Researcher: The target is the ribonuclease VapC from Alphaproteobacteria: MIVIDTSAIMAILLDEPEADRCIAAIAGSDILLMSAGTLAETLIVADRRAVGTEAATLIDGLGVEVVPVTPEDARRVAAAYTQWGKGLHPAALNFGDCFGYALARERDCPLLFIGEDFARTDIVSAA

The starting binder is a nanobody, numbered sequentially along its chain: EVQLVESGGGLVQAGGSLRLSCVASGITISGHLMAWYRQPPGNERDWVATITDKNTNYADSVKGRFTVSRDNAKNTLYLQMNSLEPEDTATYYCWDFNTMIWGQGTLVTVSS

The predicted pose of the binder on its target:
């Protein structure tokens, strides 16, 4: 079981050097999770990069379970920002990052991400 | 060189069945994340089915009618298509997420 961050989807879509690691982690996992907040962020980012149709196609093909954001989840996201957020901690998580972080912590499972921000938190990397 | 080659497409009457094959060469597909997509005439490429080591997943429009499978000994991905409808008319592609490679496609035409 792993949670997928926007950065991993974008790495695959744009064929970045880390794409192979992301695909391997996905292929080796039994359950793929994505917060509805992360899905919204991913579709917005991909659309701004002119790959929005490709992103929707890829996400459909991965068969991820999209987890709704309840009021309780929103409180967990806010707490994640207070702990690791931009201007508050060197990890400098932004608003969107906190959805993936909070879900991965709540489900006690790794997060699949690219970059240094999450690496400066206590989250376990899926790659 | 790495190649994916689809076959098994053709003309079939509504209600009929076809089995598509995607033969891989230059790689071993055991353990790969692989999918079937289709492109209806004049439309975008749509997801059909995905196979992983753990699971198979299907688009709602084909669920219960189509089955994805693979034979690692033959290095081949399959799509069994039953109860075909005219809306299933498309070029069918296999996709390997691990190598980022598409096949060339095989045309399926379902007549009423």
């Amino acid at each position: 079981m792993i949670v997928i961050d926007t950065s991993a989807i974008m790495a695959i879509l744009l064929d970045e050097p880390e794409a192979d690691r992301c695909i391997a982690a996905i292929a080796g996992s039994d359950i793929l999770l994505m917060s509805a907040g992360t899905l919204a962020e991913t579709l917005i980012v991909a659309d701004r990069r002119a790959v929005g149709t490709e992103a929707a196609t890829l996400i459909d093909g991965l068969g991820v379970e999209v987890v709704p954001v309840t009021p309780e989840d929103a409180r967990r996201v806010a707490a994640a920002y207070t702990q690791w957020g931009k201007g508050l901690h060197p990890a400098a998580l932004n608003f969107g990052d906190c959805f993936g972080y909070a879900l991965a912590r709540e489900r006690d499972c790794p997060l699949l991400f690219i970059g240094e921000d999450f690496a400066r938190t206590d989250i376990v990397s899926a790659a | 060189e790495v190649q994916l080659v689809e076959s098994g497409g053709g003309l079939v009457q509504a209600g009929g069945s076809l089995r598509l094959s995607c033969v891989a060469s230059g790689i071993t597909i055991s353990g790969h994340l692989m999918a079937w997509y289709r492109q209806p005439p004049g439309n975008e490429r749509d997801w059909v089915a995905t196979i992983t080591d753990k699971n198979t997943n299907y688009a709602d429009s084909v669920k219960g009618r189509f089955t994805v499978s693979r034979d690692n000994a033959k290095n081949t991905l399959y799509l069994q298509m039953n109860s075909l409808e005219p809306e299933d008319t498309a070029t069918y592609y296999c996709w390997d997420f691990n190598t980022m490679i598409w096949g060339q496609g095989t045309l399926v035409t379902v007549s009423s």

How does it sit?

Modeller: The structures and binding outcomes here are all computed predictions, not measurements. The nanobody lies against a target helix running from Thr57 to Leu62. Its framework Tyr37 packs on target Thr57 and hydrogen bonds to that residue's backbone, while framework Trp47 rests on target Asp60 and Gly61. In CDR2, Thr50 and Asn55 hydrogen bond to the backbone of target Gly61 and Asp30, respectively. In CDR3, Phe97 covers target Leu58, Gly61 and Leu62, and Met100 meets target Ile12.

Researcher: With that as the baseline, what does methionine in place of the binder's Thr50 do?

Modeller: Computed binding goes down. Threonine hydrogen bonds to the backbone of target Gly61, whereas the mutant has no reliable pose. Methionine is longer and has no hydroxyl, so it probably cannot keep that bond. Thr50 stays.

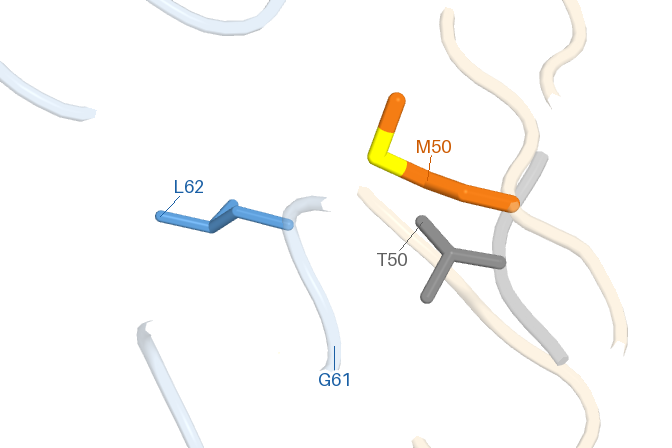
Methionine in place of binder Thr50 near target Gly61 and Leu62, with the old side chain gray, the new one orange and target residues blue. These views use one predicted model apiece and draw its polar contacts as dashes; the text goes by what most predictions agree on, which may be fewer bonds.

Researcher: What about arginine in place of Leu33, in the binder's CDR1?

Modeller: That is predicted to be beneficial, and the mutant becomes the baseline. Leucine only grazes target Ile26, Ala27 and Leu62. Arginine packs against target Leu32 and Leu62 and hydrogen bonds to the backbone of Ser29 and Leu62. Its long stem suits nonpolar neighbours, and its tip can donate to several carbonyls. The pose also shifts, giving binder Lys54 a salt bridge with target Asp30 and setting binder Trp95 against target Leu58 and Gly61, so some of the gain may be indirect.

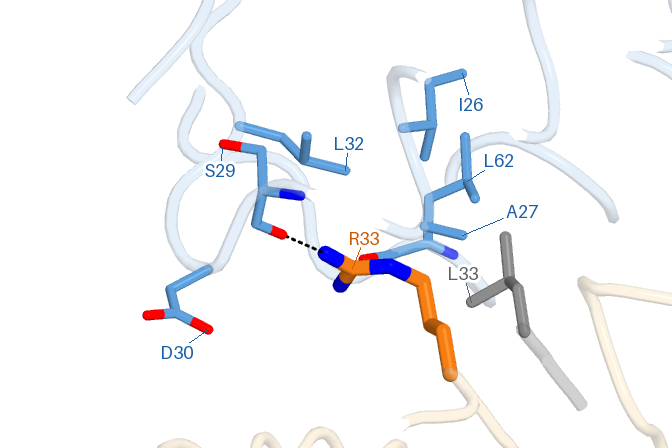
Arginine in place of binder Leu33, with target Ile26, Ala27, Ser29, Asp30, Leu32 and Leu62.

Researcher: And alanine in place of that new Arg33?

Modeller: This mutant ranks far lower. Arginine links the target's Ser29 loop to Leu62, and with alanine the nanobody has no dependable placement. A methyl group presumably offers neither the reach nor the hydrogen bonds. The baseline keeps Arg33.

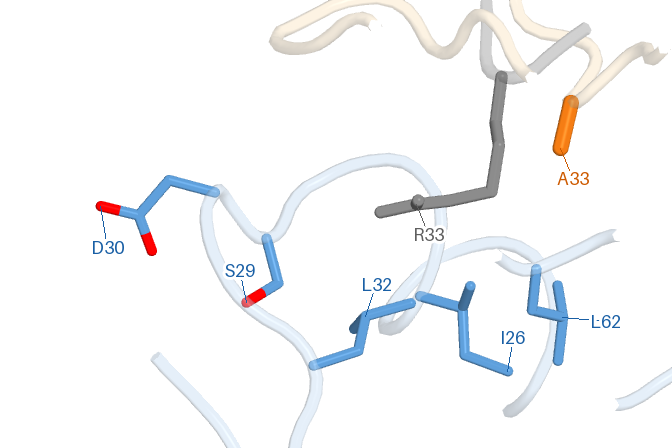
Alanine in place of binder Arg33, with target Ile26, Ser29, Asp30, Leu32 and Leu62.

Researcher: In the binder's CDR3, how does lysine in place of Phe97 fare?

Modeller: The mutation is predicted to be strongly deleterious, so Phe97 remains. In the baseline, the ring sits among target Ile12, Ile23, Ile26, Leu58 and Leu62, a wholly hydrophobic patch. The lysine mutant settles into no clear pose. Burying a charge there without a partner would be costly, as would losing the ring's broad packing surface.

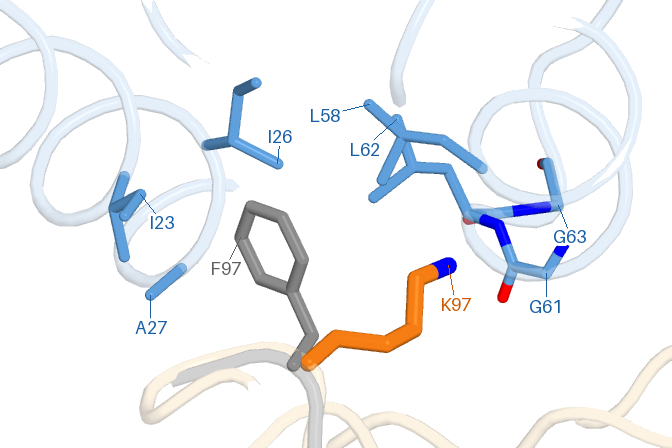
Lysine in place of binder Phe97, laid onto the earlier pose, with target Ile23, Ile26, Ala27, Leu58, Gly61, Leu62 and Gly63.

Researcher: Suppose the binder has serine in place of Asn55, in CDR2.

Modeller: Computed binding is about the same. Asparagine hydrogen bonds to the backbone of target Asp30, while the shorter serine makes no consistent contact with the target. That bond apparently contributes little. The baseline is unchanged.

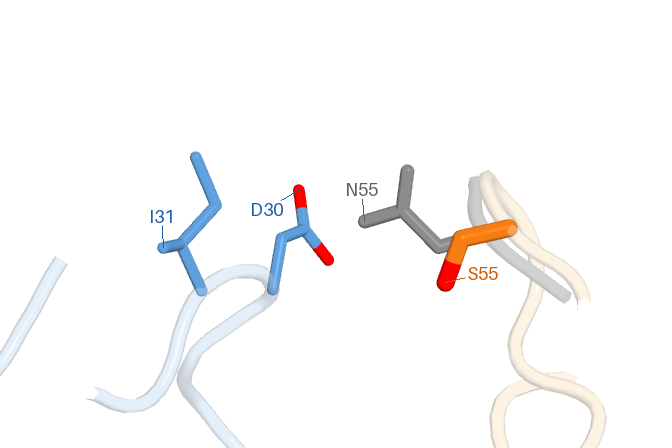
Serine in place of binder Asn55, with target Asp30 and Ile31.

Researcher: What happens with arginine in place of Met100, in the binder's CDR3?

Modeller: Computed binding goes up, and this mutant is the new baseline. Methionine at this point only brushes target Ile12 and Ile23. Arginine packs on Ile23 and forms salt bridges with target Asp15 and Asp20. A long, positive side chain seems well matched to a spot where acidic residues border the hydrophobic patch. Elsewhere, binder Arg33 gains a hydrogen bond to the backbone of target Asp30, and binder Asn55 loses its own.

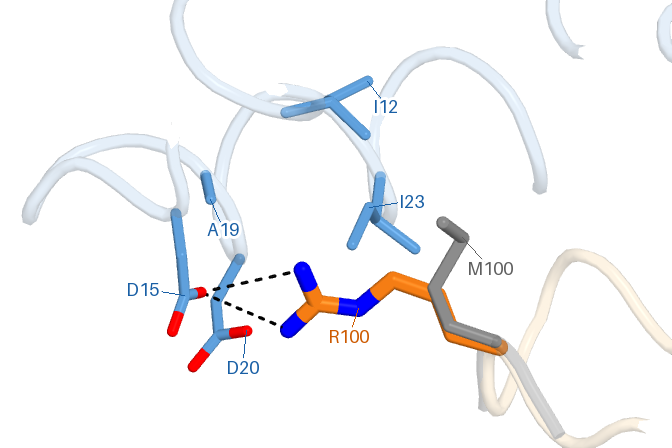
Arginine in place of binder Met100, with target Ile12, Asp15, Ala19, Asp20 and Ile23.

Researcher: On this baseline, what about leucine in place of the binder's Arg33, restoring the original residue?

Modeller: It ranks lower, so Arg33 is retained. Leucine packs against target Ile23, Ala27 and Leu62, but cannot make arginine's hydrogen bonds to the backbone of Ser29, Asp30 and Leu62. The pose shifts, and binder Tyr37 loses its hold on target Thr57 and its hydrogen bond to Gly61. Binder Lys54 and Asn55 pick up contacts with target Gly28 and Asp30, respectively, which apparently do not compensate.

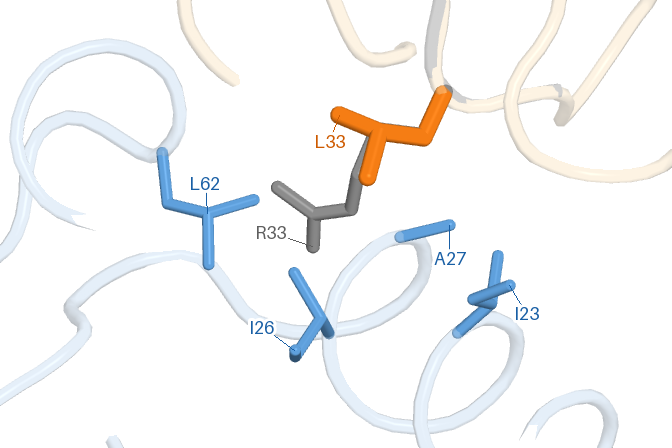
Leucine in place of binder Arg33, with the old binder laid onto the new pose and target Ile23, Ile26, Ala27 and Leu62 drawn.

Researcher: And valine in place of the binder's Arg100?

Modeller: Computed binding goes down sharply. Valine still packs on target Ile23, but the salt bridges to Asp15 and Asp20 are gone, as is the bond from binder Arg33 to target Asp30. Since methionine also ranks below arginine, charge and reach together probably matter more here than hydrophobic contact alone. Arg100 stays.

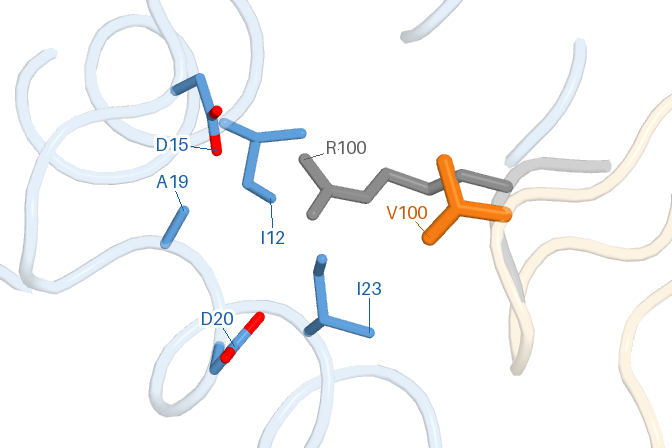
Valine in place of binder Arg100, with target Ile12, Asp15, Ala19, Asp20 and Ile23.

Researcher: How does an aromatic residue do in CDR1, with phenylalanine in place of the binder's Arg33?

Modeller: It ranks far below the baseline and is not kept. The ring packs on target Ile26 and Leu62 but supplies none of arginine's hydrogen bonds. Binder Trp95 also loses its packing on target Leu58 and Gly61, although binder Asn55 regains its bond to target Asp30. Bulk alone does not appear to replace a polar tip.

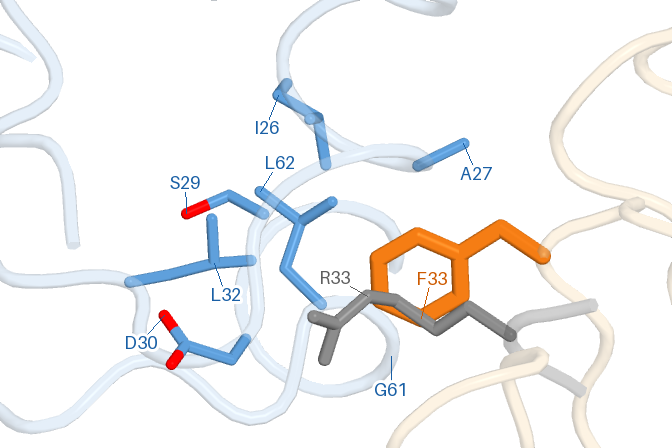
Phenylalanine in place of binder Arg33, with target Ile26, Ala27, Ser29, Asp30, Leu32, Gly61 and Leu62.

Researcher: What about isoleucine in place of the same Arg33?

Modeller: A large drop in binding is predicted, and the baseline stands. Isoleucine lies against target Ile26, Ala27 and Leu62, giving up the backbone hydrogen bonds and the packing on Leu32. Alanine, leucine, phenylalanine and isoleucine all lack side-chain donors, which is the likeliest common reason they trail arginine. The contacts do not explain why leucine suffers less.

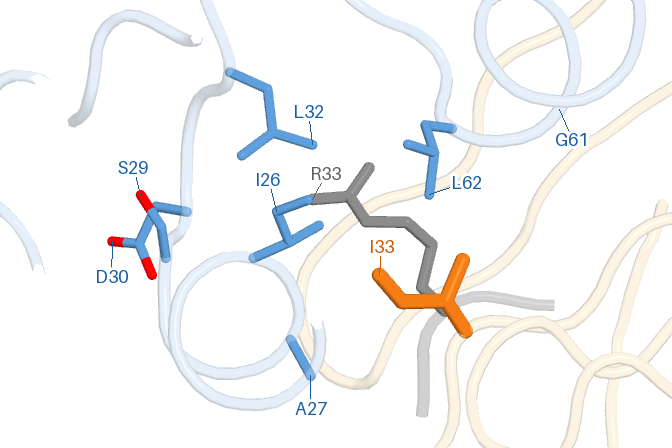
Isoleucine in place of binder Arg33, with target Ile26, Ala27, Ser29, Asp30, Leu32, Gly61 and Leu62.

Researcher: In the binder's CDR2, what does valine in place of Thr50 do?

Modeller: The mutant ranks much lower. Valine makes only glancing contact with target Gly61, Leu62 and Gly63, and the hydrogen bond to the Gly61 backbone disappears. Valine has nearly threonine's shape, with a methyl where the hydroxyl would be, so the comparison points to the hydroxyl as the important feature. Thr50 is kept.

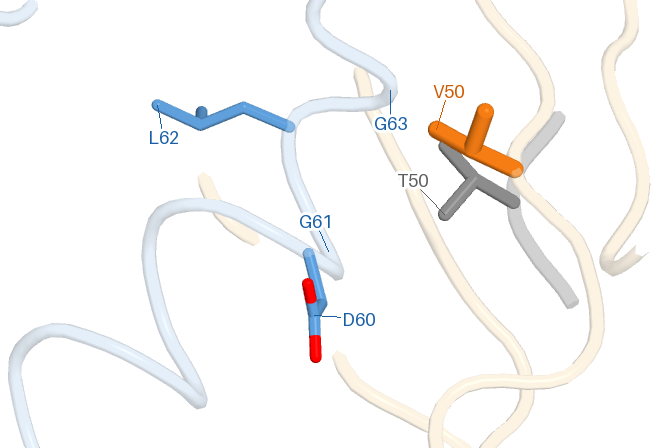
Valine in place of binder Thr50, with target Asp60, Gly61, Leu62 and Gly63.

Researcher: And tryptophan in place of the binder's Phe97?

Modeller: That is predicted to be highly deleterious. Phenylalanine nests among the target's isoleucines and leucines, but tryptophan yields no trustworthy pose. The double ring may be too large for the space, though without a pose that is only an inference. The baseline keeps Phe97.

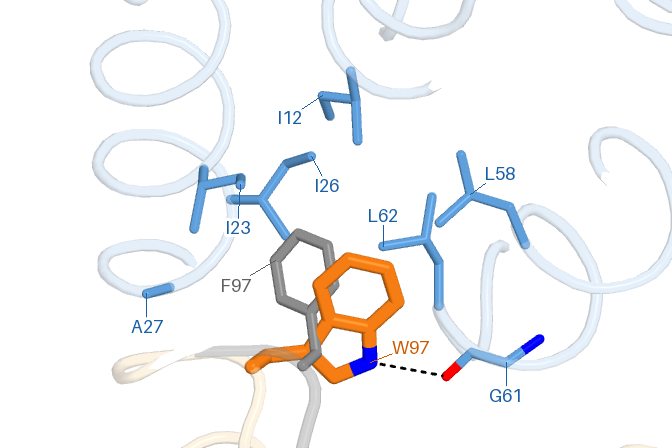
Tryptophan in place of binder Phe97, with target Ile12, Ile23, Ile26, Ala27, Leu58, Gly61 and Leu62.

Researcher: What about tyrosine in place of that Phe97?

Modeller: Computed binding falls steeply, so Phe97 stays. Tyrosine adds just a hydroxyl to the ring that packs into the target's hydrophobic patch, yet the placement becomes uncertain. Lysine, tryptophan and tyrosine each bring a polar group and extra length, which suggests a snug site that tolerates such additions poorly.

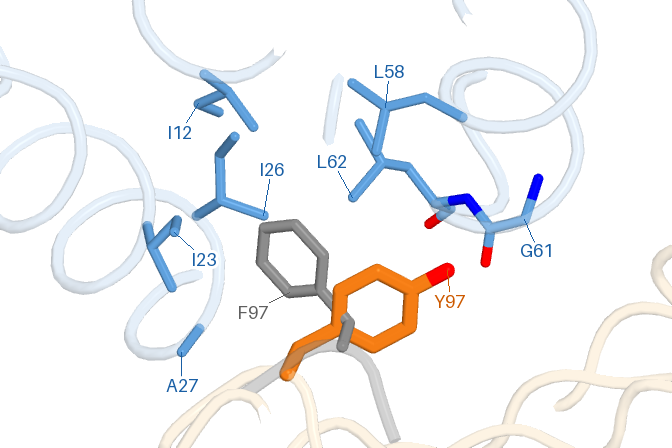
Tyrosine in place of binder Phe97, with target Ile12, Ile23, Ile26, Ala27, Leu58, Gly61 and Leu62.

Researcher: How does leucine in place of the binder's Asn55 compare?

Modeller: It is predicted to be neutral and is not carried forward. In this baseline, asparagine only skims target Asp30, and leucine is similarly loose against Asp30 and Ile31. With both a small polar residue and a hydrophobic one making little difference, this side chain appears peripheral.

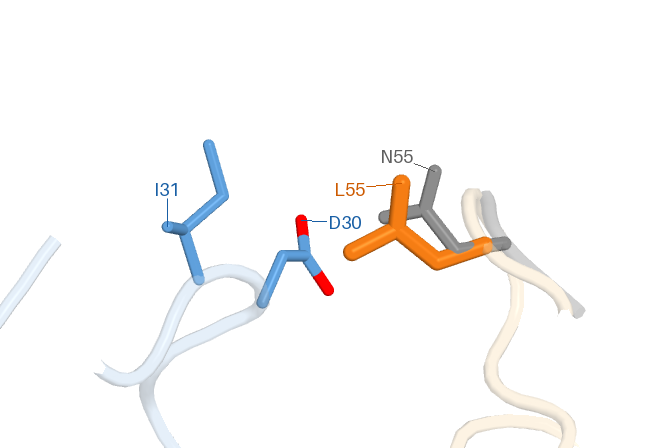
Leucine in place of binder Asn55, with target Asp30 and Ile31.

Researcher: And isoleucine in place of the binder's Thr50?

Modeller: This one ranks far lower, leaving the baseline as it is. Threonine's bond to the backbone of target Gly61 has no counterpart in the mutant, which finds no convincing pose. Isoleucine keeps the branched shape but, like methionine and valine, lacks the hydroxyl that probably secures this contact.

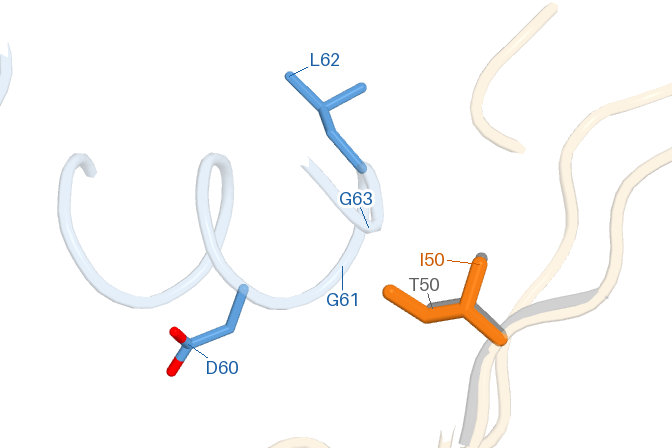
Isoleucine in place of binder Thr50, laid onto the earlier pose, with target Asp60, Gly61, Leu62 and Gly63.

Researcher: What does alanine in place of Thr52, in the binder's CDR2, do?

Modeller: The mutant ranks higher and becomes the baseline. Threonine has no lasting contact with the target, whereas alanine packs on target Asp30. Binder Asp53 gains a hydrogen bond from its own backbone to Asp30, and binder Thr50 now packs on target Gly61 and Leu62, while binder Lys54 loses its packing on Asp30. The smaller side chain plausibly lets CDR2 settle closer.

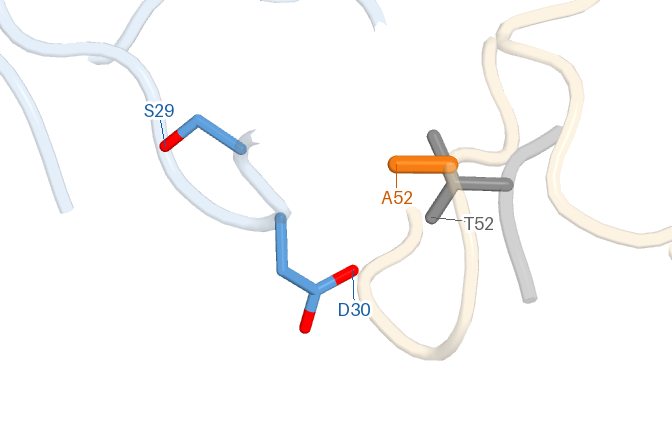
Alanine in place of binder Thr52, with target Ser29 and Asp30.

Researcher: Which design is best overall?

Modeller: The one carrying Arg33, Ala52 and Arg100, which ranks far higher than the start and has a confidently predicted interface: EVQLVESGGGLVQAGGSLRLSCVASGITISGHRMAWYRQPPGNERDWVATIADKNTNYADSVKGRFTVSRDNAKNTLYLQMNSLEPEDTATYYCWDFNTRIWGQGTLVTVSS

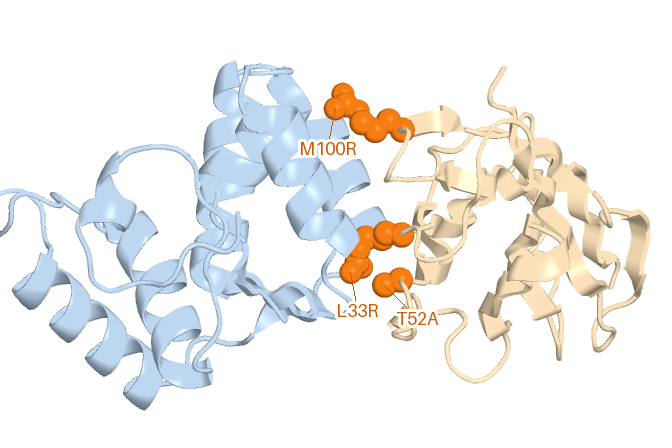
The whole final complex, with the target pale blue, the binder pale orange and the side chains that differ from the start as orange spheres.

Researcher: So what does this target want from a binder?

Modeller: The predictions favor hydrophobic packing flanked by hydrogen bonds to the target's backbone. Binder position 97 prefers phenylalanine against target Ile12, Ile23, Ile26, Leu58 and Leu62. Position 33 prefers arginine, reaching the backbone of target Ser29, Asp30 and Leu62, and position 50 prefers threonine, bonding to target Gly61. Binder Tyr37, Trp47 and Trp95 also line that target helix, although their importance is untested.

A small alanine is favored at binder position 52, where the CDR2 backbone meets target Asp30, and position 55 is tolerant. Arginine is favored at position 100, near target Asp15 and Asp20, but its salt bridges are not among the final model's contacts, so that explanation is less certain. The predictions argue against nonpolar replacements at binder positions 33, 50 and 100, and against charge, added polarity or a larger ring at 97.